A binder for this YciI family protein from Cellvibrionales faces a mixed chemical problem. The site combines helices and loops, with leucine and alanine side chains lying among glutamates and lysines, so nonpolar surface must be covered without stranding the charges around it.

Target sequence: MHYALLIYQAEGLWEALSAAEQEALLGKHGALQEHTKQQGTFGAAVKLTPSATAITVNKEGGKVTVTDGPFSETKEVLAGFYVFQCDTLEQAIDYAERIPHIQAGKVEIRPIAFSDSRALLV

Starting design, a 64-residue minibinder: SKTPLQRAVEYMREKAEEKGVEFDVFEFVEKYLELAEENPELDDEAIFELAKEEAEREMEERLQ

Folding the sequences together gives this model.
């Protein structure tokens, strides 16, 4: 089963970290990515830009509107996500526990109903 | 321009340095999120002020 691990964090958390704290966080994410690749469970890792860079597209009454910013104002914003191929939900939970500093946010685990993707080029 | 969280964290780092104690940004953010959940009527500025007050009180307690 493929799982999406949606990483929500306090808005502005990344920008509030020191360079050393950012490097340590990236290192822990890198270790998780390497670990899951060795186990053959890695699917994708995505880090998003700050929520302030979002563009929201909405259609109301047949009219498309485009606005700056995320569609909702929340204390915790989507910061990124993993896709892992796990045999069990318990394995997906174990991977989520390895995501650094989840106490400054939350990780939402969603089984993937469908995916059709090419490699992400970043 | 700096976010409200960036400004709050900068303030707390300065206070911790002045007092010679450690500051854990992730514990601070965790407290902010807890306070926000407990006080849904307050705006972010008010929540950050509460978080800073609690963190400063804890720093003072460690010095005594």

All structures and binding effects described here are computed, not measured.

At the outset, the binder's first helix lies along target residues G12 to A16, and its R13 pairs with target E21. The second helix runs from target L17 past A104 to K75. Each candidate adds mutations to the incumbent, the best design so far, and is judged against it. Mutated positions always belong to the binder.

The first candidate changes Q to A at position 6, R to K at 13 and E to L at 30, and is predicted to be deleterious. Lysine keeps the salt bridge to target E21, but the backbone hydrogen bonds to target E15 and A16 disappear. Binder F26 also leaves target L13, L17 and H101. Preserving the charge pair is apparently not enough.

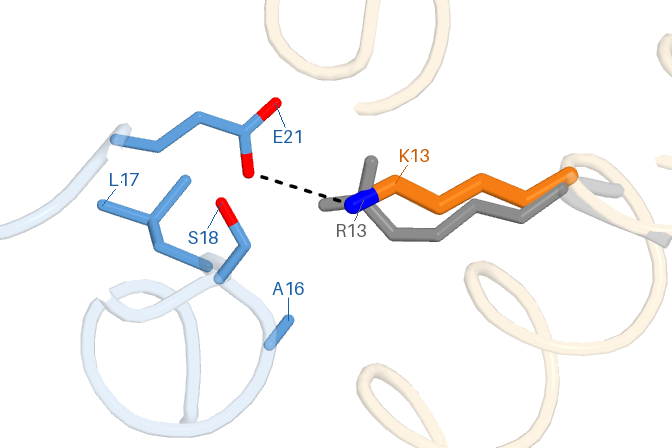
R to K at position 13 near target A16 and E21, with the old side chain gray, the new one orange and target residues blue. Dashes in these pictures mark polar contacts in a single prediction; some don't hold up in repeat predictions, and the text doesn't count them.

Mutating Q to E at position 6, Y to E at 11 and I to L at 47 is expected to help, and yields a new incumbent. E6 still rests on target E15 and A16, though without glutamine's hydrogen bond. Position 11 stays off the interface, and L47 only grazes target K75. These contacts offer no clear reason for the gain.

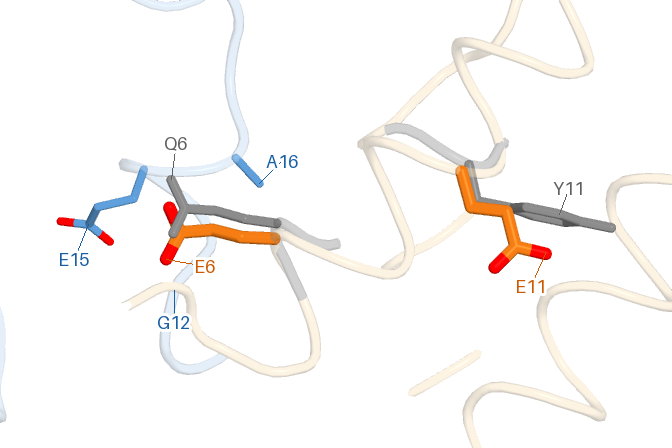
Q to E at position 6 and Y to E at 11, with target G12, E15 and A16.

E to K at position 6, E to Y at 30 and L to Y at 33 are together predicted to be very harmful. No reliable binding mode emerges. The old side chains at 30 and 33 lay against target Q103 and A104, where aromatic rings may be too bulky.

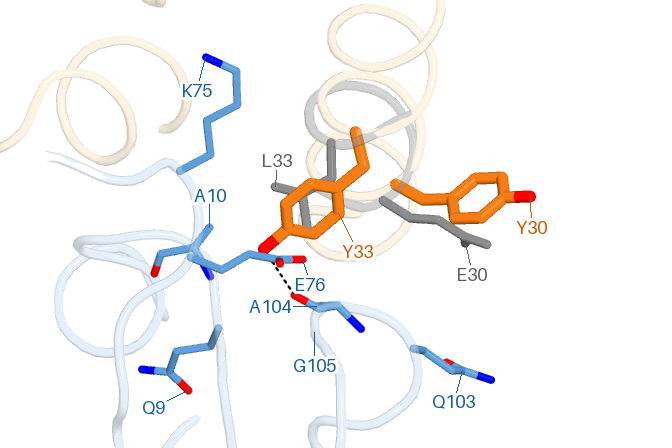
Tyrosines at positions 30 and 33, with target A10, E76, Q103 and A104.

The next candidate takes V to A at position 25, E to D at 30 and L to M at 47, and is expected to hurt badly. D30 still meets target Q103, but A25 scarcely reaches target L17, which valine covered. Binder L5 and F26 both lose target L13, suggesting a loosened hydrophobic patch.

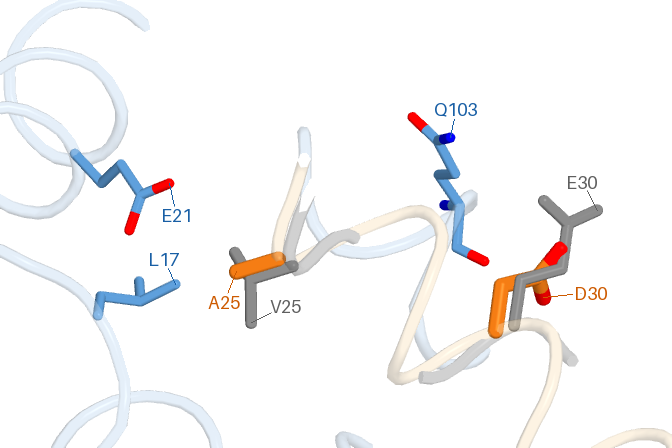
V to A at position 25 and E to D at 30, with target L17, E21 and Q103.

Changing E to A at position 10, E to D at 27 and V to A at 29 is predicted to be beneficial, and all three are kept. Position 10 remains out of contact, and D27 brushes target Q103. Where valine pressed on target A104, A29 lightly touches it along with target A10 and L13, while binder Y32 gains target K75. A smaller side chain may let the helix settle.

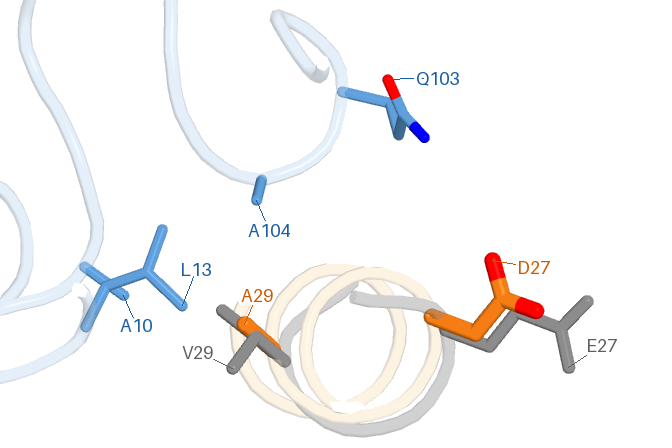
V to A at position 29 and E to D at 27, with target A10, L13, Q103 and A104.

With V to L at position 25, F to Y at 26 and L to M at 33, the predicted effect is strongly deleterious. The model finds no convincing complex. F26 had nestled among target L13, L17, L25, H101 and A104, a largely nonpolar setting where a hydroxyl could be costly, though the other mutations may share the blame.

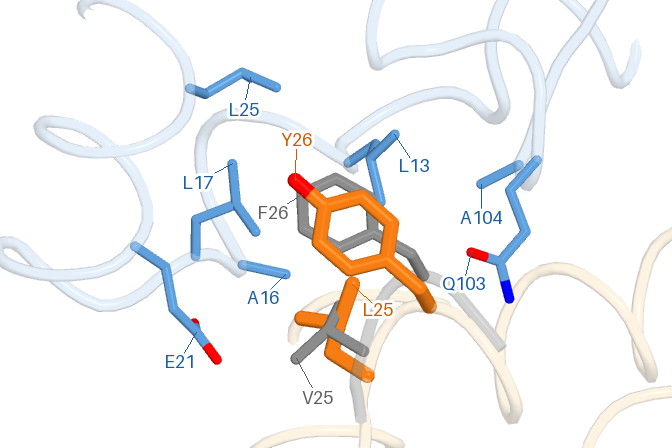
F to Y at position 26 and V to L at 25, with target L13, L17, L25 and A104.

F to W at position 26, Y to F at 32 and L to K at 33 are jointly predicted to be neutral, so the incumbent stays. Tryptophan keeps phenylalanine's partners and adds a hydrogen bond to target H101. F32 moves from target K75 to A10, and K33 trades leucine's packing for backbone hydrogen bonds to target Q103 and G105. Gains and losses may cancel.

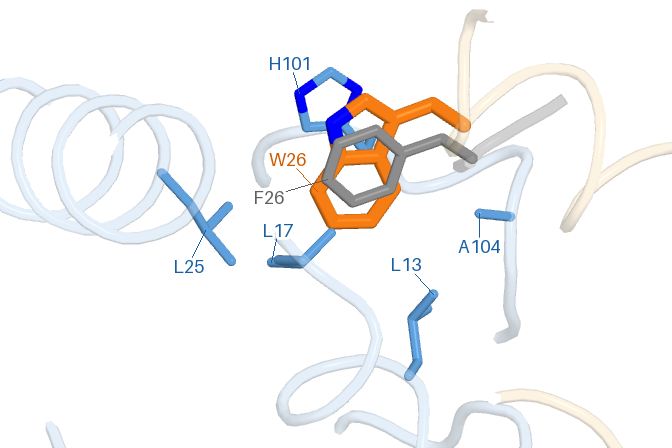
F to W at position 26, with target L13, L17, L25, H101 and A104.

A candidate with R to Y at position 13, F to Y at 26 and E to T at 30 is expected to hurt severely. Y13 forfeits arginine's links to target A16 and E21, and Y26 loses target L25 and H101. A new hydrogen bond from T30 to the backbone of target Q103 seemingly cannot compensate.

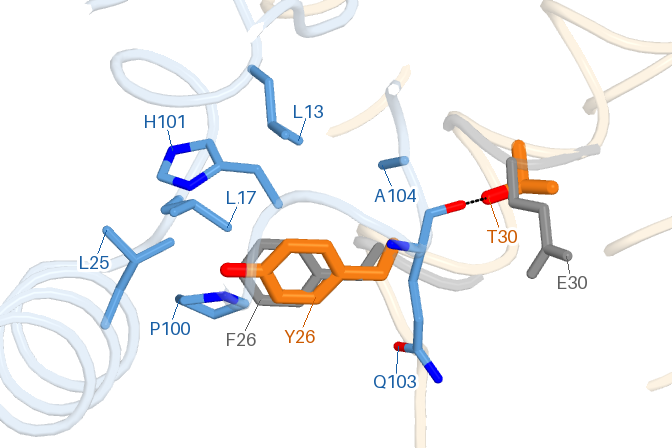
F to Y at position 26 and E to T at 30, with target L17, L25, H101 and Q103.

Substantial harm is predicted for E to S at position 6, Y to W at 32 and A to K at 36. The short serine keeps target A16 but loses E15, and W32 gives up target K75. K36 touches that lysine as alanine did, but now brings a positive charge, which may be unwelcome.

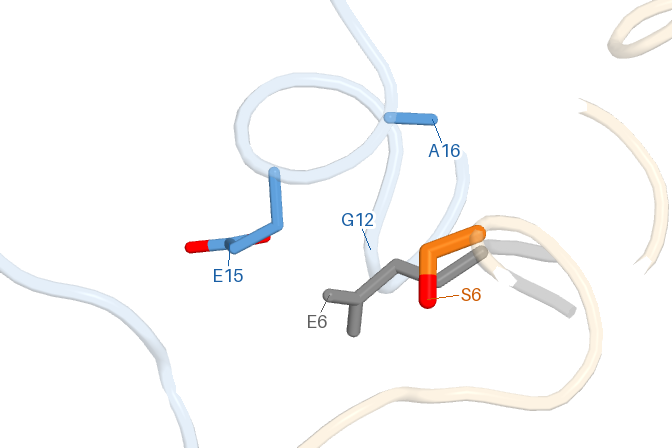
E to S at position 6, with target G12, E15 and A16.

Mutating L to V at position 5, R to H at 13 and F to A at 23 is predicted to be highly deleterious. No dependable pose remains. Histidine is shorter than arginine and mostly uncharged, so it is a poor prospect for pairing with target E21. L5 had touched target L13, while F23, a loop residue off the interface, may have supported the fold.

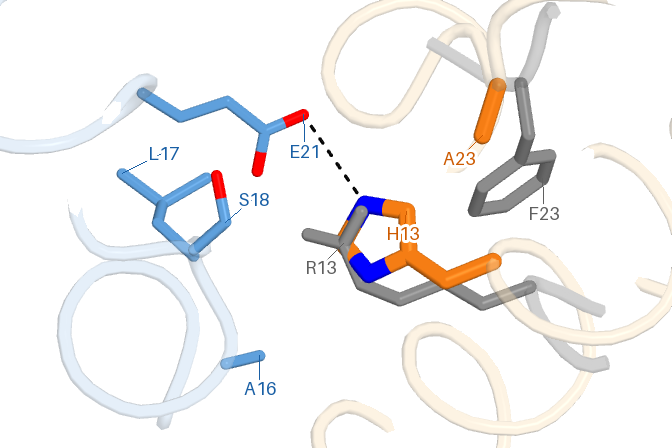
R to H at position 13 and F to A at 23, with target A16, L17, S18 and E21.

E to Q at position 6, Y to F at 32 and E to R at 37 are expected to hurt. Q6 keeps its packing and removes a like-charge approach to target E15, and F32 retains target K75. The likelier cost is at 37, where glutamate, although near target E76, formed a salt bridge with target K106; arginine finds no steady partner.

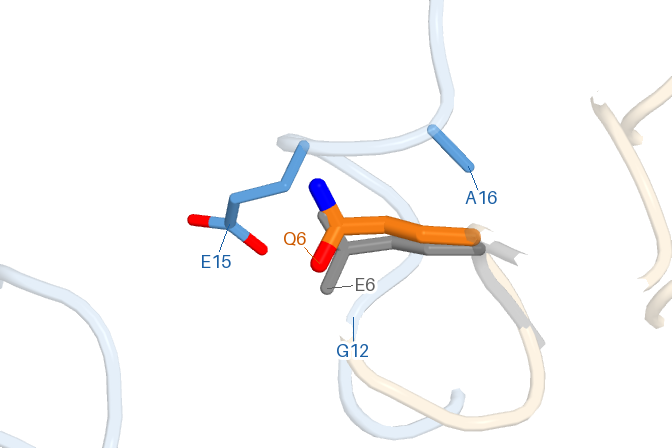
E to Q at position 6, with target G12, E15 and A16.

The combination of E to A at position 14, L to G at 33 and A to G at 46 is predicted to be helpful, and becomes the incumbent. Positions 14 and 46 have no steady target contact. Leucine had lain against target A10, K75, E76 and A104, whereas glycine merely skims target E76 and K106. Binder L5, A29 and Y32, however, gain target G12, L13 and A10 respectively, although F26 loses L13 and D44 its salt bridge to K75. Glycine usually destabilizes helices, but here the vacated space may allow a closer fit.

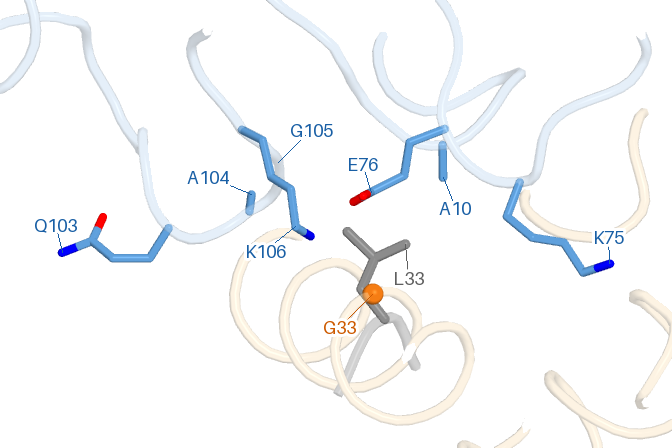
L to G at position 33, with target A10, K75, E76, A104 and K106.

Taking G to L at position 33, E to R at 37 and M to V at 59 is predicted to be very harmful. With leucine back against target A10, K75 and E76, the contacts just gained by binder L5, A29 and Y32 vanish. R37 turns the attraction to target K106 into a meeting of like charges. Position 59 stays clear of the target.

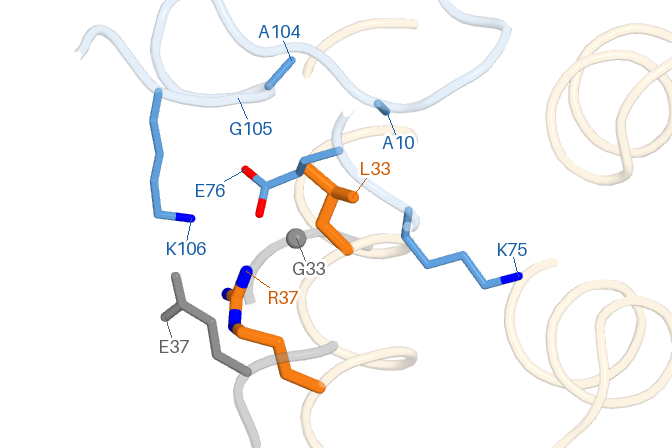
G to L at position 33 and E to R at 37, with target A10, K75, E76 and K106.

Another candidate, E to V at position 6, E to A at 30 and G to L at 33, is expected to hurt. V6 and A30 keep their predecessors' partners, and L33 recovers its old packing. Again A29 loses target L13 and Y32 loses target A10, along with its hydrogen bond to the K75 backbone. The repetition suggests that leucine props its neighbors away from the target.

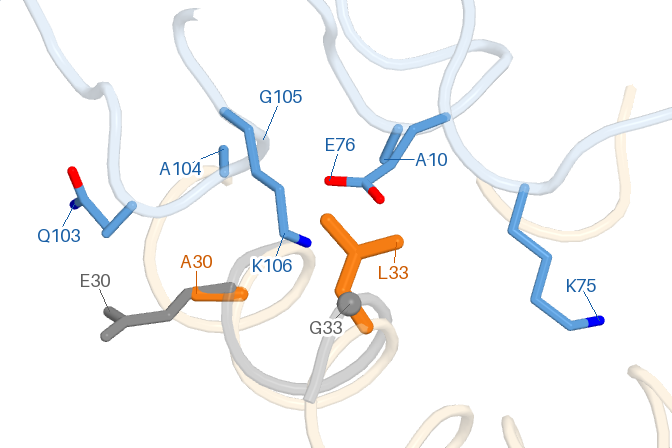
G to L at position 33 and E to A at 30, with target A10, K75, Q103 and A104.

L to Y at position 42, D to N at 43 and L to K at 47 carry a strongly deleterious prediction. In the binder's loop, position 42 loses its backbone hydrogen bond to target K75, and 43 its faint contact. On the third helix, K47 sets a positive charge beside that lysine, where leucine offered nonpolar packing, probably adding repulsion.

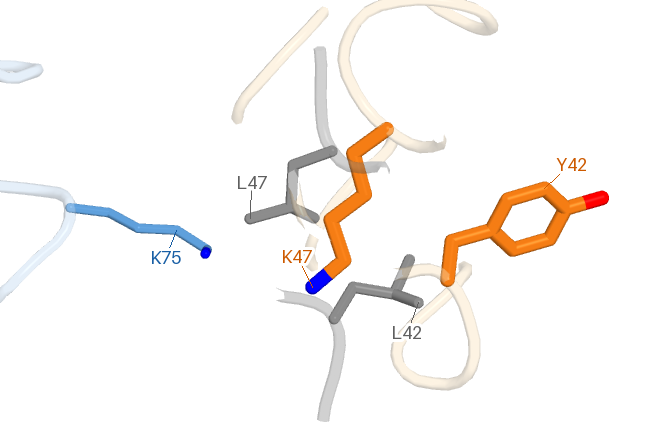
L to K at position 47 and L to Y at 42, with target K75.

Changing T to Y at position 3, L to N at 5 and E to N at 6 is expected to hurt greatly. The complex can no longer be modelled with confidence. The old residues covered target E11 to A16, and polar asparagine is plausibly a poor substitute for leucine against target L13.

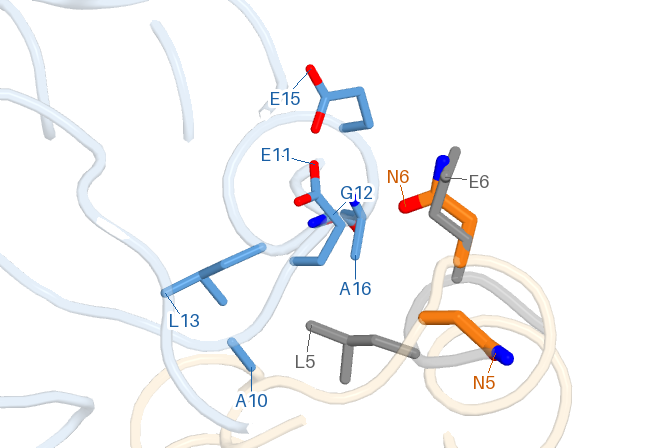
Asparagines at positions 5 and 6, laid onto the earlier design's pose, with target G12, L13, E15 and A16.

V to A at position 9, V to M at 25 and Y to D at 32 are predicted to be markedly harmful. M25 reaches beyond target L17 to L13, A16 and E21, but A9 hardly touches target A16, and D32 abandons target A10 and K75. An opposite charge near a lysine apparently does not replace a well-placed ring.

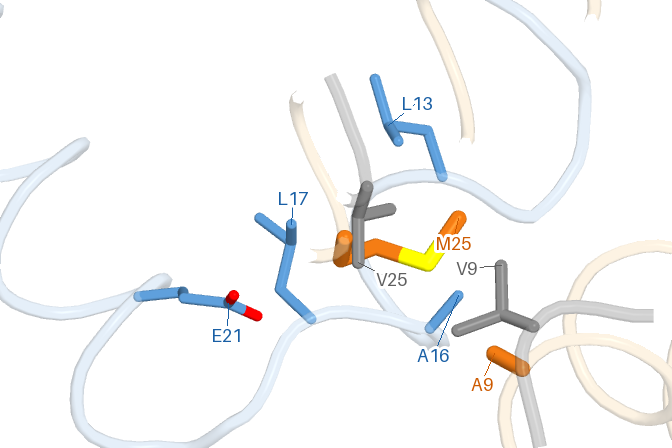
V to M at position 25 and V to A at 9, with target L13, A16, L17 and E21.

The best design is the incumbent that combines E6, A10, E11, A14, D27, A29, G33, G46 and L47. It is predicted to be far better than the start, with a confidently modelled interface.

Final design: SKTPLERAVAEMRAKAEEKGVEFDVFDFAEKYGELAEENPELDDEGLFELAKEEAEREMEERLQ

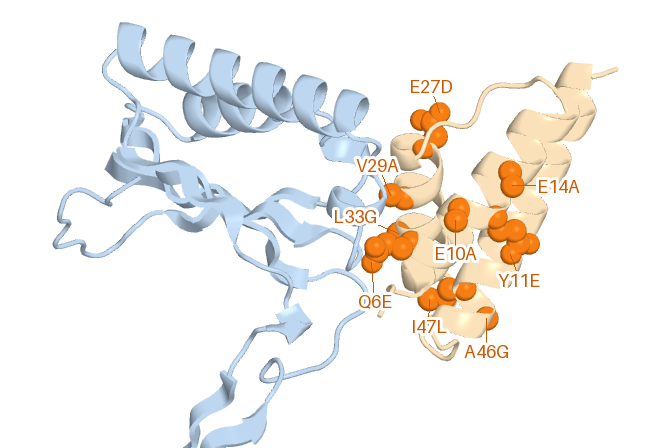
The final complex, with the target pale blue, the binder pale orange and side chains that differ from the start as orange spheres.

Because mutations came in groups, preferences at single positions remain inferences. The predictions favor a nonpolar center: binder L5, V9 and V25 against target L13, A16 and L17, with F26 reaching target L25, H101 and A104. Tryptophan appears tolerated at 26, whereas tyrosine appears only in much poorer candidates. Small residues at 29 and 33 seem to let Y32 lie against target A10 and K75.

At the rim, the predictions favor arginine at 13 for target E21 and the A16 backbone, glutamate at 37 for target K106, and glutamates at 6 and 30 resting on target E15 and Q103. A36, L42 and L47 surround target K75 without adding charge. They disfavor positive charges close to target K75 or K106, resizing V25, and bulk at 33, where making room for neighbors appears worth more than leucine's own contacts.